Shaping a minibinder for a Paracoccus dehydratase

The target was 4a-hydroxytetrahydrobiopterin dehydratase from Paracoccus. Its binding site combined a largely hydrophobic helical surface with the exposed edge of a beta strand, and the binder was a miniprotein of 70 residues.

Target sequence: MILEPDDIARRLADRDGWSLSPDGKAITRRFDFKGFAKAVEMANLAGWLGNKRGHHPDVAFGWGYCQVSFTTHDAGGLTDADFAAAAHLDALLS

Starting binder: DEEEEIAAILAKIFKPYPRLSRRIARQGGEEAARELERVFLHLLPFVIAALKKGPNSTVVIRWFPLDDDQ

Predicted structure:
């Protein structure tokens, strides 16, 4: 269930914009915007995606940015579900 | 001024032209639009709190628990 470090590194190398958290247990993407409204819109999309997949992100946002992080809390690290959710978010934005 | 700022943000989010929300609504129709609104209603207290704290604030949301009374 938890992905091995080599597999995580390979998947991240293929997924622009996502980086590994300092503890290695989450993947994170920061979005930069002009102003607050777009940050709220991104947070709304992230929550919607979480509902759709049954796999919610942690979201941090403020004026000019929104940061979306995925981790699998029950597993204590990264799983296929985290990367699948990141891929889904990226596809919505393409 | 707080009310004006909130109104301006809501107008931008609920206008038919927000690019991300409109894209999702066009692909998913009325159901997707309703789902986005439900999620936004859960966000709204956080948005209001950020507006009260001002431009240097950061909102952190953990999406546990889900829609059930949350």
């Amino acid at each position: 269930m938890i992905l091995e470090p080599d597999d995580i590194a390979r998947r991240l190398a293929d997924r622009d914009g996502w980086s590994l958290s300092p503890d290695g247990k989450a993947i994170t993407r920061r979005f930069d915007f002009k102003g607050f409204a777009k940050a709220v819109e991104m947070a709304n999309l992230a929550g919607w995606l979480g509902n759709k997949r049954g796999h919610h992100p942690d979201v941090a946002f403020g004026w000019g940015y929104c940061q979306v992080s995925f981790t699998t809390h029950d597993a204590g690290g990264l799983t296929d579900a985290d990367f699948a959710a990141a891929a889904h978010l990226d596809a919505l934005l393409s | 001024d707080e009310e004006e700022e909130i109104a301006a943000i809501l107008a931008k989010i609920f206008k038919p032209y927000p690019r991300l929300s409109r894209r999702i609504a066009r692909q998913g129709g009325e159901e997707a639009a309703r789902e986005l609104e439900r999620v936004f209603l859960h966000l709204l207290p956080f948005v209001i709190a950020a507006l009260k704290k001002g431009p240097n604030s950061t909102v952190v949301i953990r999406w546990f628990p889900l829609d059930d009374d949350q």

Every structure and binding outcome here is a computed estimate, and none was measured.

At the start, the binder's two helices lay against target residues including F36, V40, N44 and W48, while its short strand paired with target V59 and F61. Each variant made one substitution in the running best, initially this starting design. Both chains happened to carry a W63.

For R23→K, in the binder's first helix, the model expected binding to hold. Arginine had hydrogen-bonded to the backbone of target L92, L93 and S94, whereas lysine reached only S94. The wider network apparently added little, and the starting design stayed.

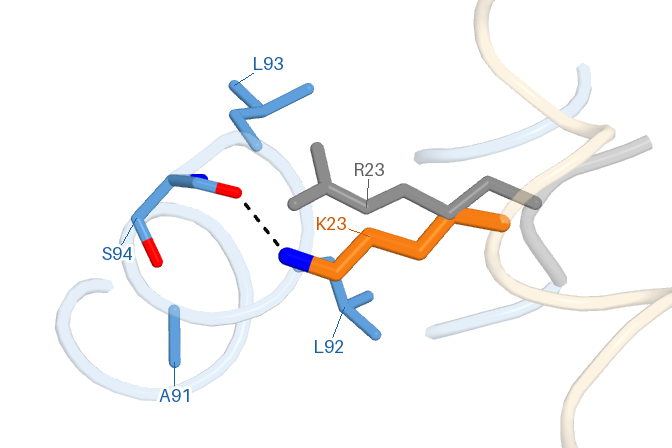
R23→K beside target A91, L92, L93 and S94, with the old side chain gray, the new one orange and target residues blue. Dashes in these pictures mark polar contacts in a single prediction; the text goes by what most predictions agree on, which may be fewer bonds.

Upon W63→M, in the loop after the binder's strand, the complex was predicted to form about as readily. Methionine kept tryptophan's contacts with target G47, P57 and V59, lost H56, and added a backbone hydrogen bond to P57. The changes may have balanced out, and tryptophan was retained.

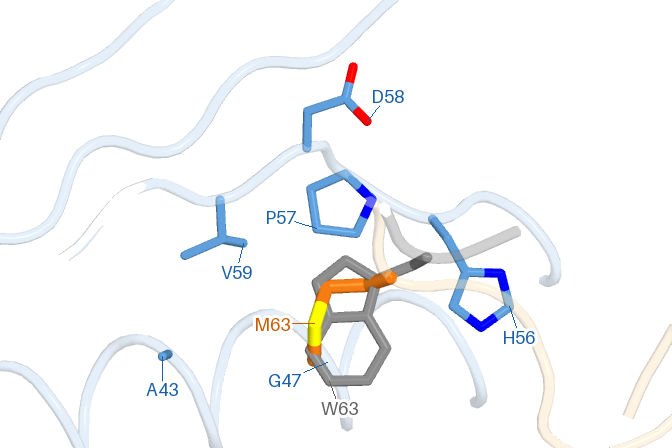
Binder W63→M with target A43, G47, H56, P57, D58 and V59.

With P55→R in place, in the loop before the strand, the modelled binder appeared to outbind the running best by a wide margin. Both residues rested against target W63. Elsewhere, binder V47 gained contact with target F61 and binder F64 with target G47, while losses included the salt bridge from binder E35 to target K52. Arginine can lie favorably against an aromatic ring, and removing proline frees the backbone, so either might have helped. This became the running best.

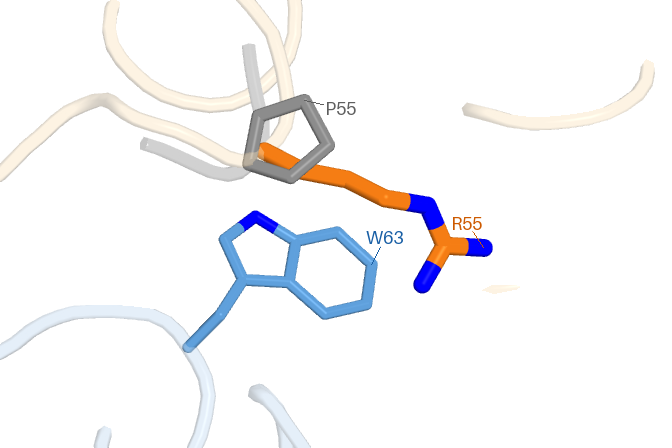
P55→R beside target W63.

The I61→V variant was predicted to bind much like the running best. This strand position kept its backbone hydrogen bond to target V59. Both side chains are beta-branched and suit a strand, which probably made the trim tolerable. Isoleucine stayed.

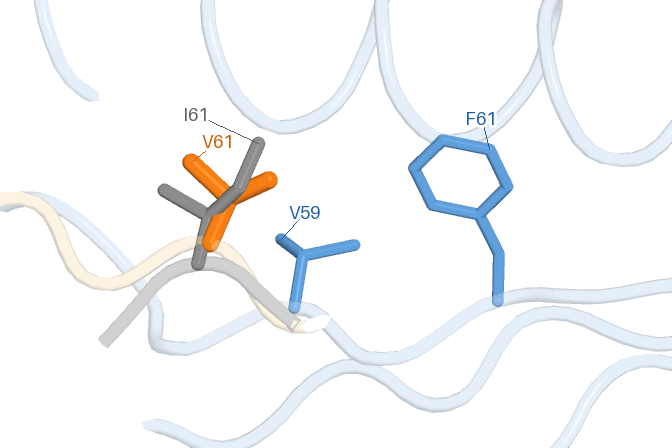
I61→V with target V59 and F61.

The computed effect of R55→Q on binding, judged against the running best, was a large reduction. Glutamine still leaned on target W63, so contact alone did not explain the drop. Since proline and glutamine both fared much worse than arginine, backbone freedom seemed an insufficient explanation. An attraction between arginine's positive charge and the ring was more plausible, and R55 was kept.

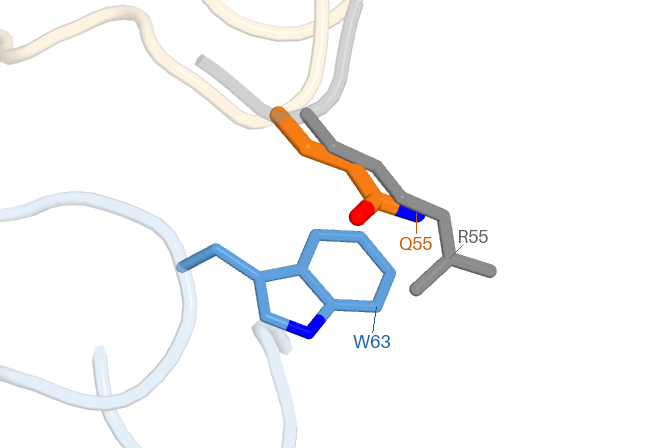
R55→Q beside target W63.

Given V59→W, in the binder's strand, the variant was expected to fall short of the running best. The backbone hydrogen bond to target F61 survived, but valine's side-chain contact with that residue disappeared. Tryptophan was perhaps too bulky to settle where the compact valine had fitted.

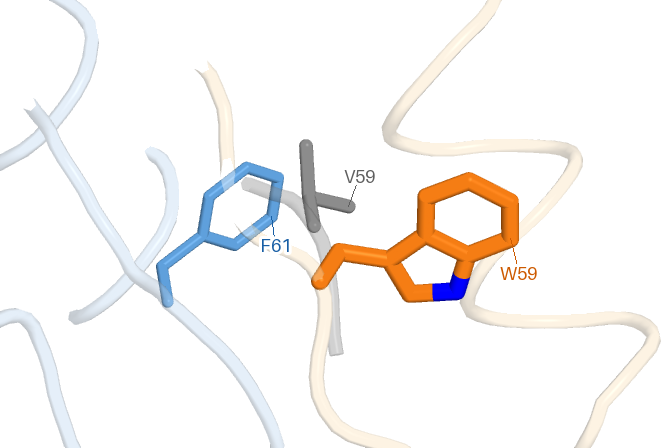
Binder V59→W beside target F61.

For L20→F, in the first helix, the model expected binding to fall. Leucine had nestled against target E41 and L45, while phenylalanine only grazed L45, and binder L36 lost its packing against target N44. The rigid ring may have fitted poorly between the helices despite being hydrophobic too.

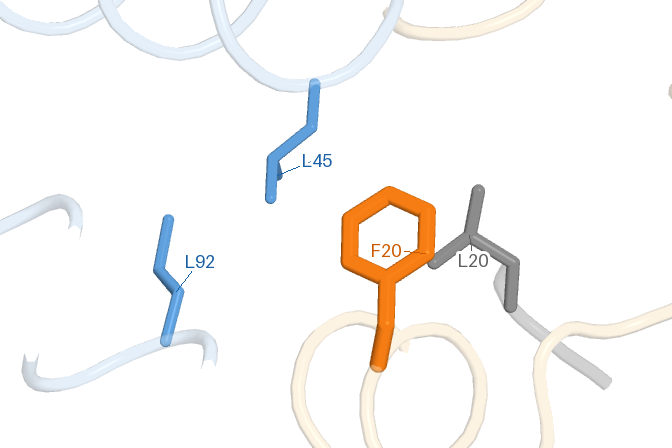
L20→F with target L45 and L92, the old binder laid onto the new pose.

Upon Q27→D, further along that helix, the complex was predicted to form less readily. Glutamine had only brushed target L92, and aspartate found no lasting partner. Binder L20, A32 and L36 also lost contacts. Aspartate is a poor helix former, which might have contributed.

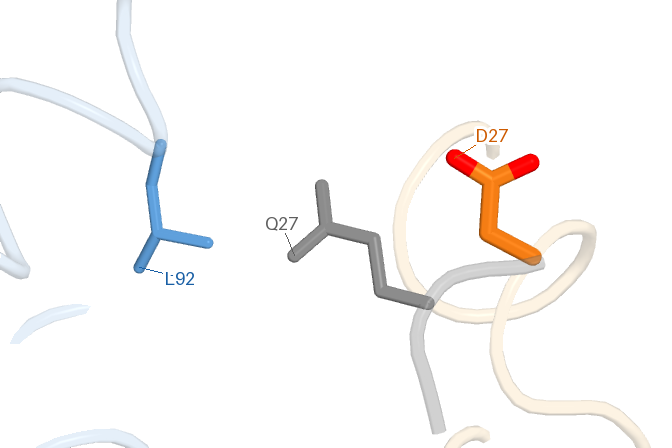
Q27→D near target L92.

With Q27→E in place, the binder appeared in the prediction to underperform the running best. Glutamate exchanged the faint contact with target L92 for a hydrogen bond to target H88, but the new bond brought no net benefit. Glutamate suits helices, so helix preference could not explain both acidic variants.

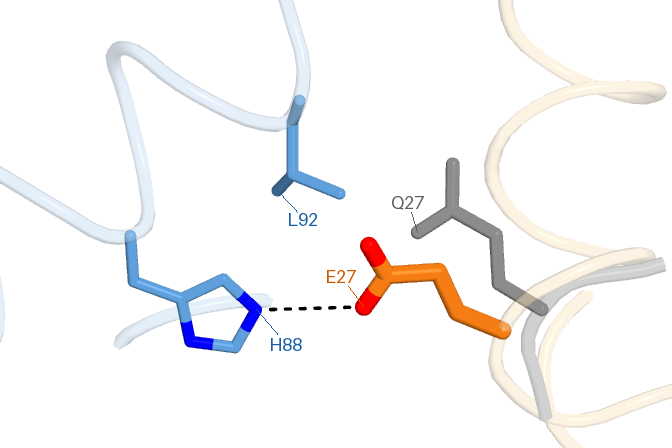
Q27→E with target H88 and L92.

The Q27→H variant was a weaker predicted binder than the running best. Histidine skimmed target L92 much as glutamine had, while binder V39 and L43 lost contact with target W48 and F61, respectively. Negative charge was therefore not the whole problem here. Glutamine stayed, its advantage unexplained by its own contacts.

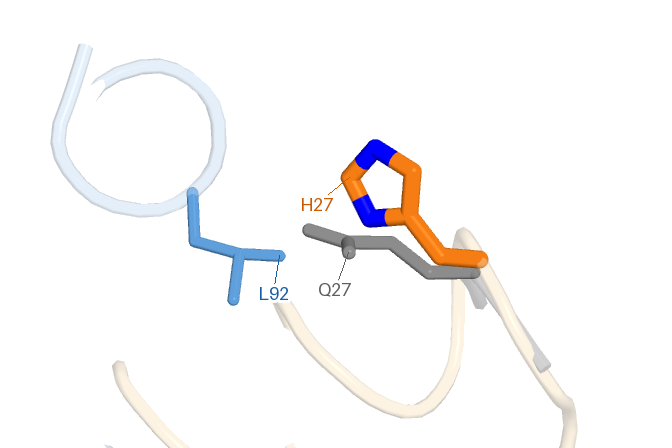
Q27→H near target L92.

The modelled effect of E35→F, in the second helix, was a reduction in binding. Glutamate had made only glancing contact with target W48, whereas phenylalanine lay against W48, N51 and K52. More contact did not help, possibly because this partly polar patch, with its lysine, suited an acidic neighbor better.

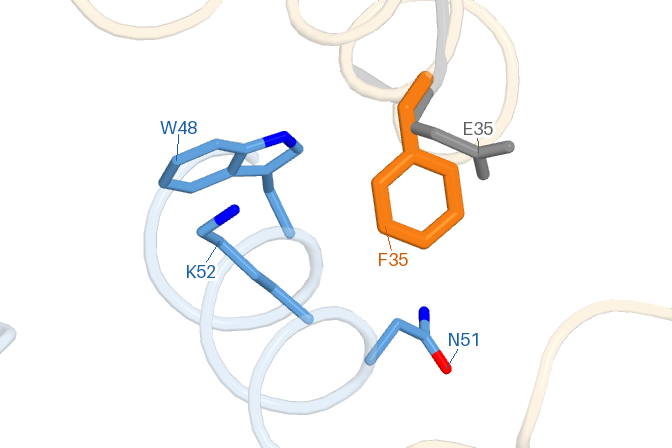
E35→F with target W48, N51 and K52.

Given I9→W, in the first helix, the variant was expected to bind less well than the running best. Isoleucine had fitted against target F36 and W63, but tryptophan made no consistent contact. The binder shifted, and its I13 came away from target A37 and V40, suggesting that the large ring could not be accommodated.

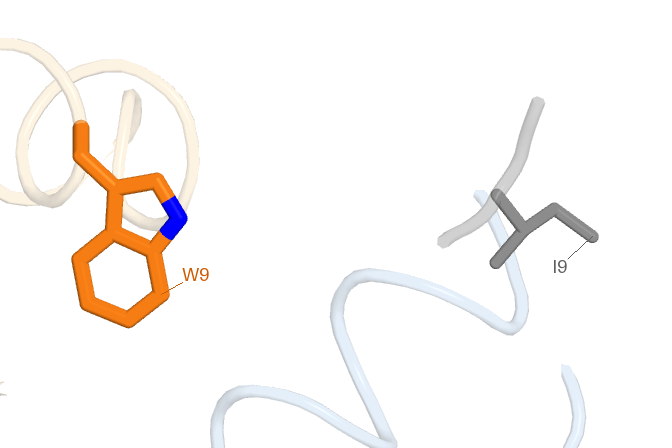
I9→W, the old binder laid onto the new pose, with no target residue close enough to draw.

For P16→L, also in the first helix, the model expected binding to rise. Proline had no stable hold on the target, while leucine reached target A37 and K38, and binder K12 also met A37. Some packing by binder L20, I24 and V39 was lost. Leucine probably extended the nonpolar contact surface and may have steadied the helix. It joined R55 in the new running best.

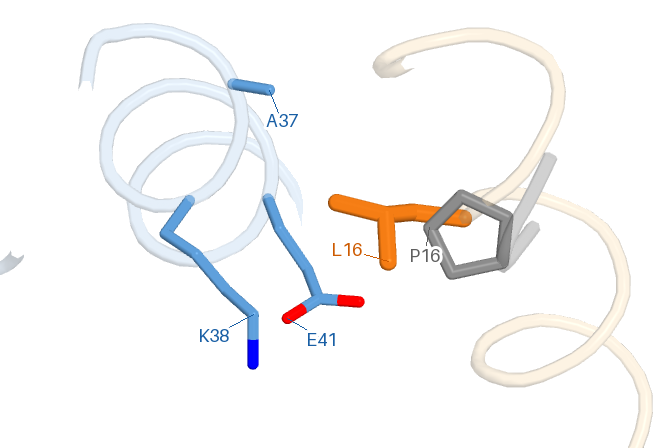
P16→L with target A37, K38 and E41.

Upon W63→M in this updated binder, the complex was predicted to form less readily. The binder's tryptophan now touched and hydrogen-bonded to target H73, with backbone bonds to target P57 and D58. Methionine kept the P57 bond and lay against target G47, H56, P57 and V59, but gave up H73 and D58. A previously neutral substitution had become costly, probably because tryptophan had taken on a different role.

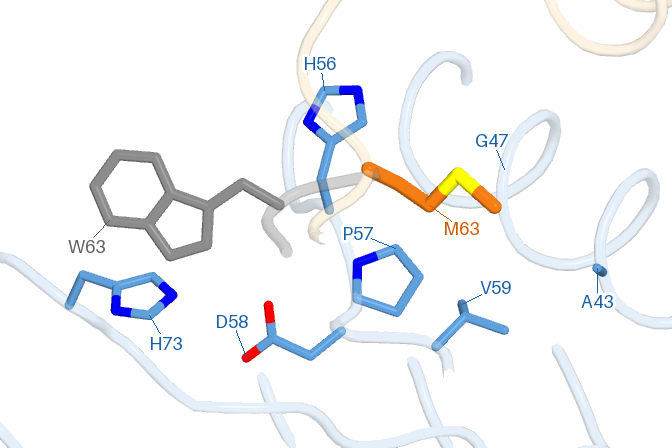
Binder W63→M with target A43, G47, H56, P57, D58, V59 and H73.

With F40→H in place, in the second helix, the modelled binder fell far below the running best. Phenylalanine had pressed against target N44, and histidine hydrogen-bonded to it instead. Binder L36 lost its backbone bond to N44, binder L43 lost target F61, and binder W63 lost its bond to target P57. A polar ring here may have disturbed an arrangement worth much more than the new bond.

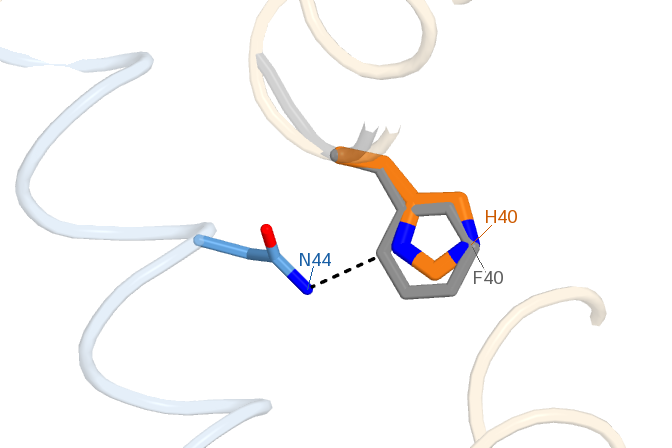
F40→H beside target N44.

The R23→K variant, now made alongside L16 and R55, was essentially no different from the running best in predicted binding. Both arginine and lysine hydrogen-bonded to the backbone of target L92. Either long, positive side chain seemed adequate, and arginine remained.

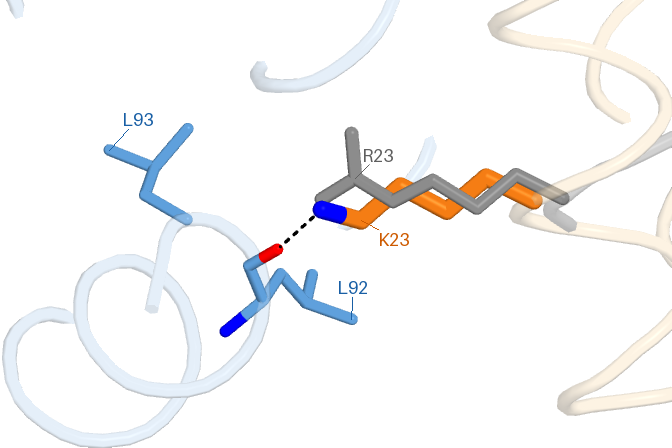
R23→K with target L92 and L93.

The computed effect of D67→L on binding was neutral. Neither residue, out in the binder's tail, engaged the target consistently, which probably explained why exchanging a charge for a hydrophobic group mattered so little. Aspartate was kept.

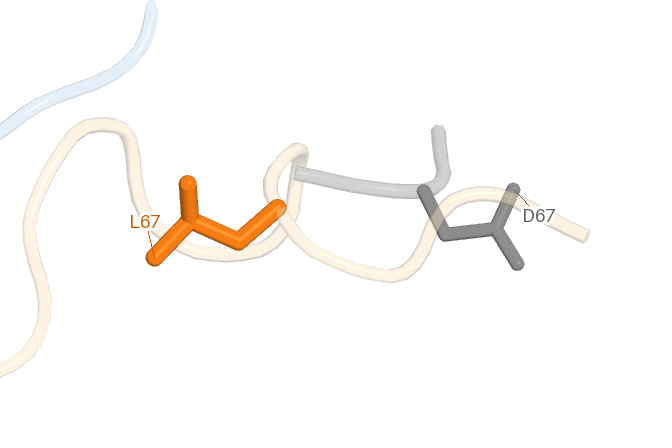
D67→L, the old binder laid onto the new pose, with no target residue near enough to draw.

Given V60→T, in the strand, the variant was expected to roughly equal the running best. Both side chains made only light contact with target V59 and A60. Threonine has much the same branched shape as valine, and its hydroxyl apparently made little difference. The running best was unchanged.

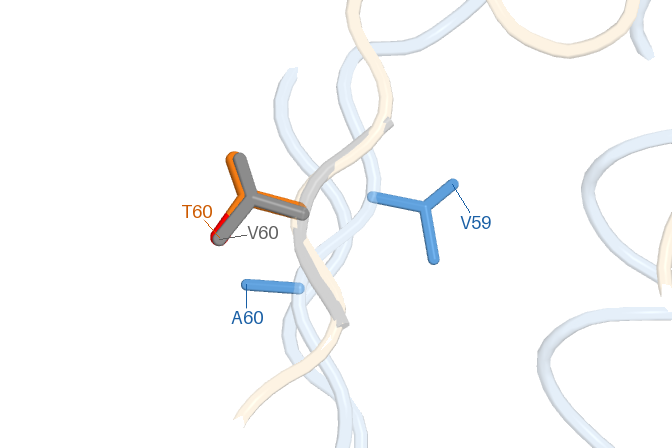
V60→T with target V59 and A60.

The best design overall carried P55→R and P16→L. It was predicted to bind far better than the start, with a confidently modelled interface.

Final binder: DEEEEIAAILAKIFKLYPRLSRRIARQGGEEAARELERVFLHLLPFVIAALKKGRNSTVVIRWFPLDDDQ

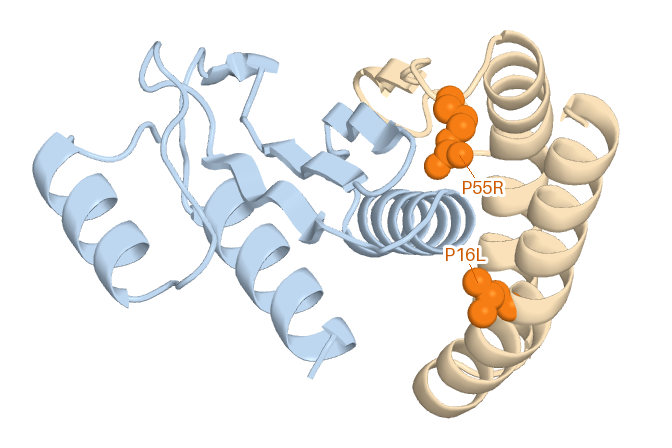
The whole final complex, with the target pale blue, the binder pale orange, and the substituted side chains L16 and R55 as orange spheres.

For this target, the predictions favored hydrophobic helical faces alongside a paired strand. On the binder's first helix, aliphatic I9, I13 and L16 covered the patch around target F36, A37 and V40. Binder L20, I24, L36, V39, F40 and L43 gathered around target N44 and W48, with phenylalanine strongly preferred to histidine at position 40. In the strand, binder V59 and I61 made backbone bonds to target F61 and V59, respectively, and compact, beta-branched side chains suited both positions.

Around that core, the clearest preference was for arginine at binder position 55, against target W63. The predictions also favored glutamine at 27 and, once it engaged target H73, tryptophan at binder position 63. Binder positions 23, 60 and 61 tolerated conservative substitutions, and 67 accepted a larger change.

The changes to avoid were bulky aromatics at binder positions 9, 20, 35 and 59, and a polar ring at 40. An added hydrogen bond or a broader contact did not guarantee stronger predicted binding, so each is best weighed against what the rest of the interface gives up.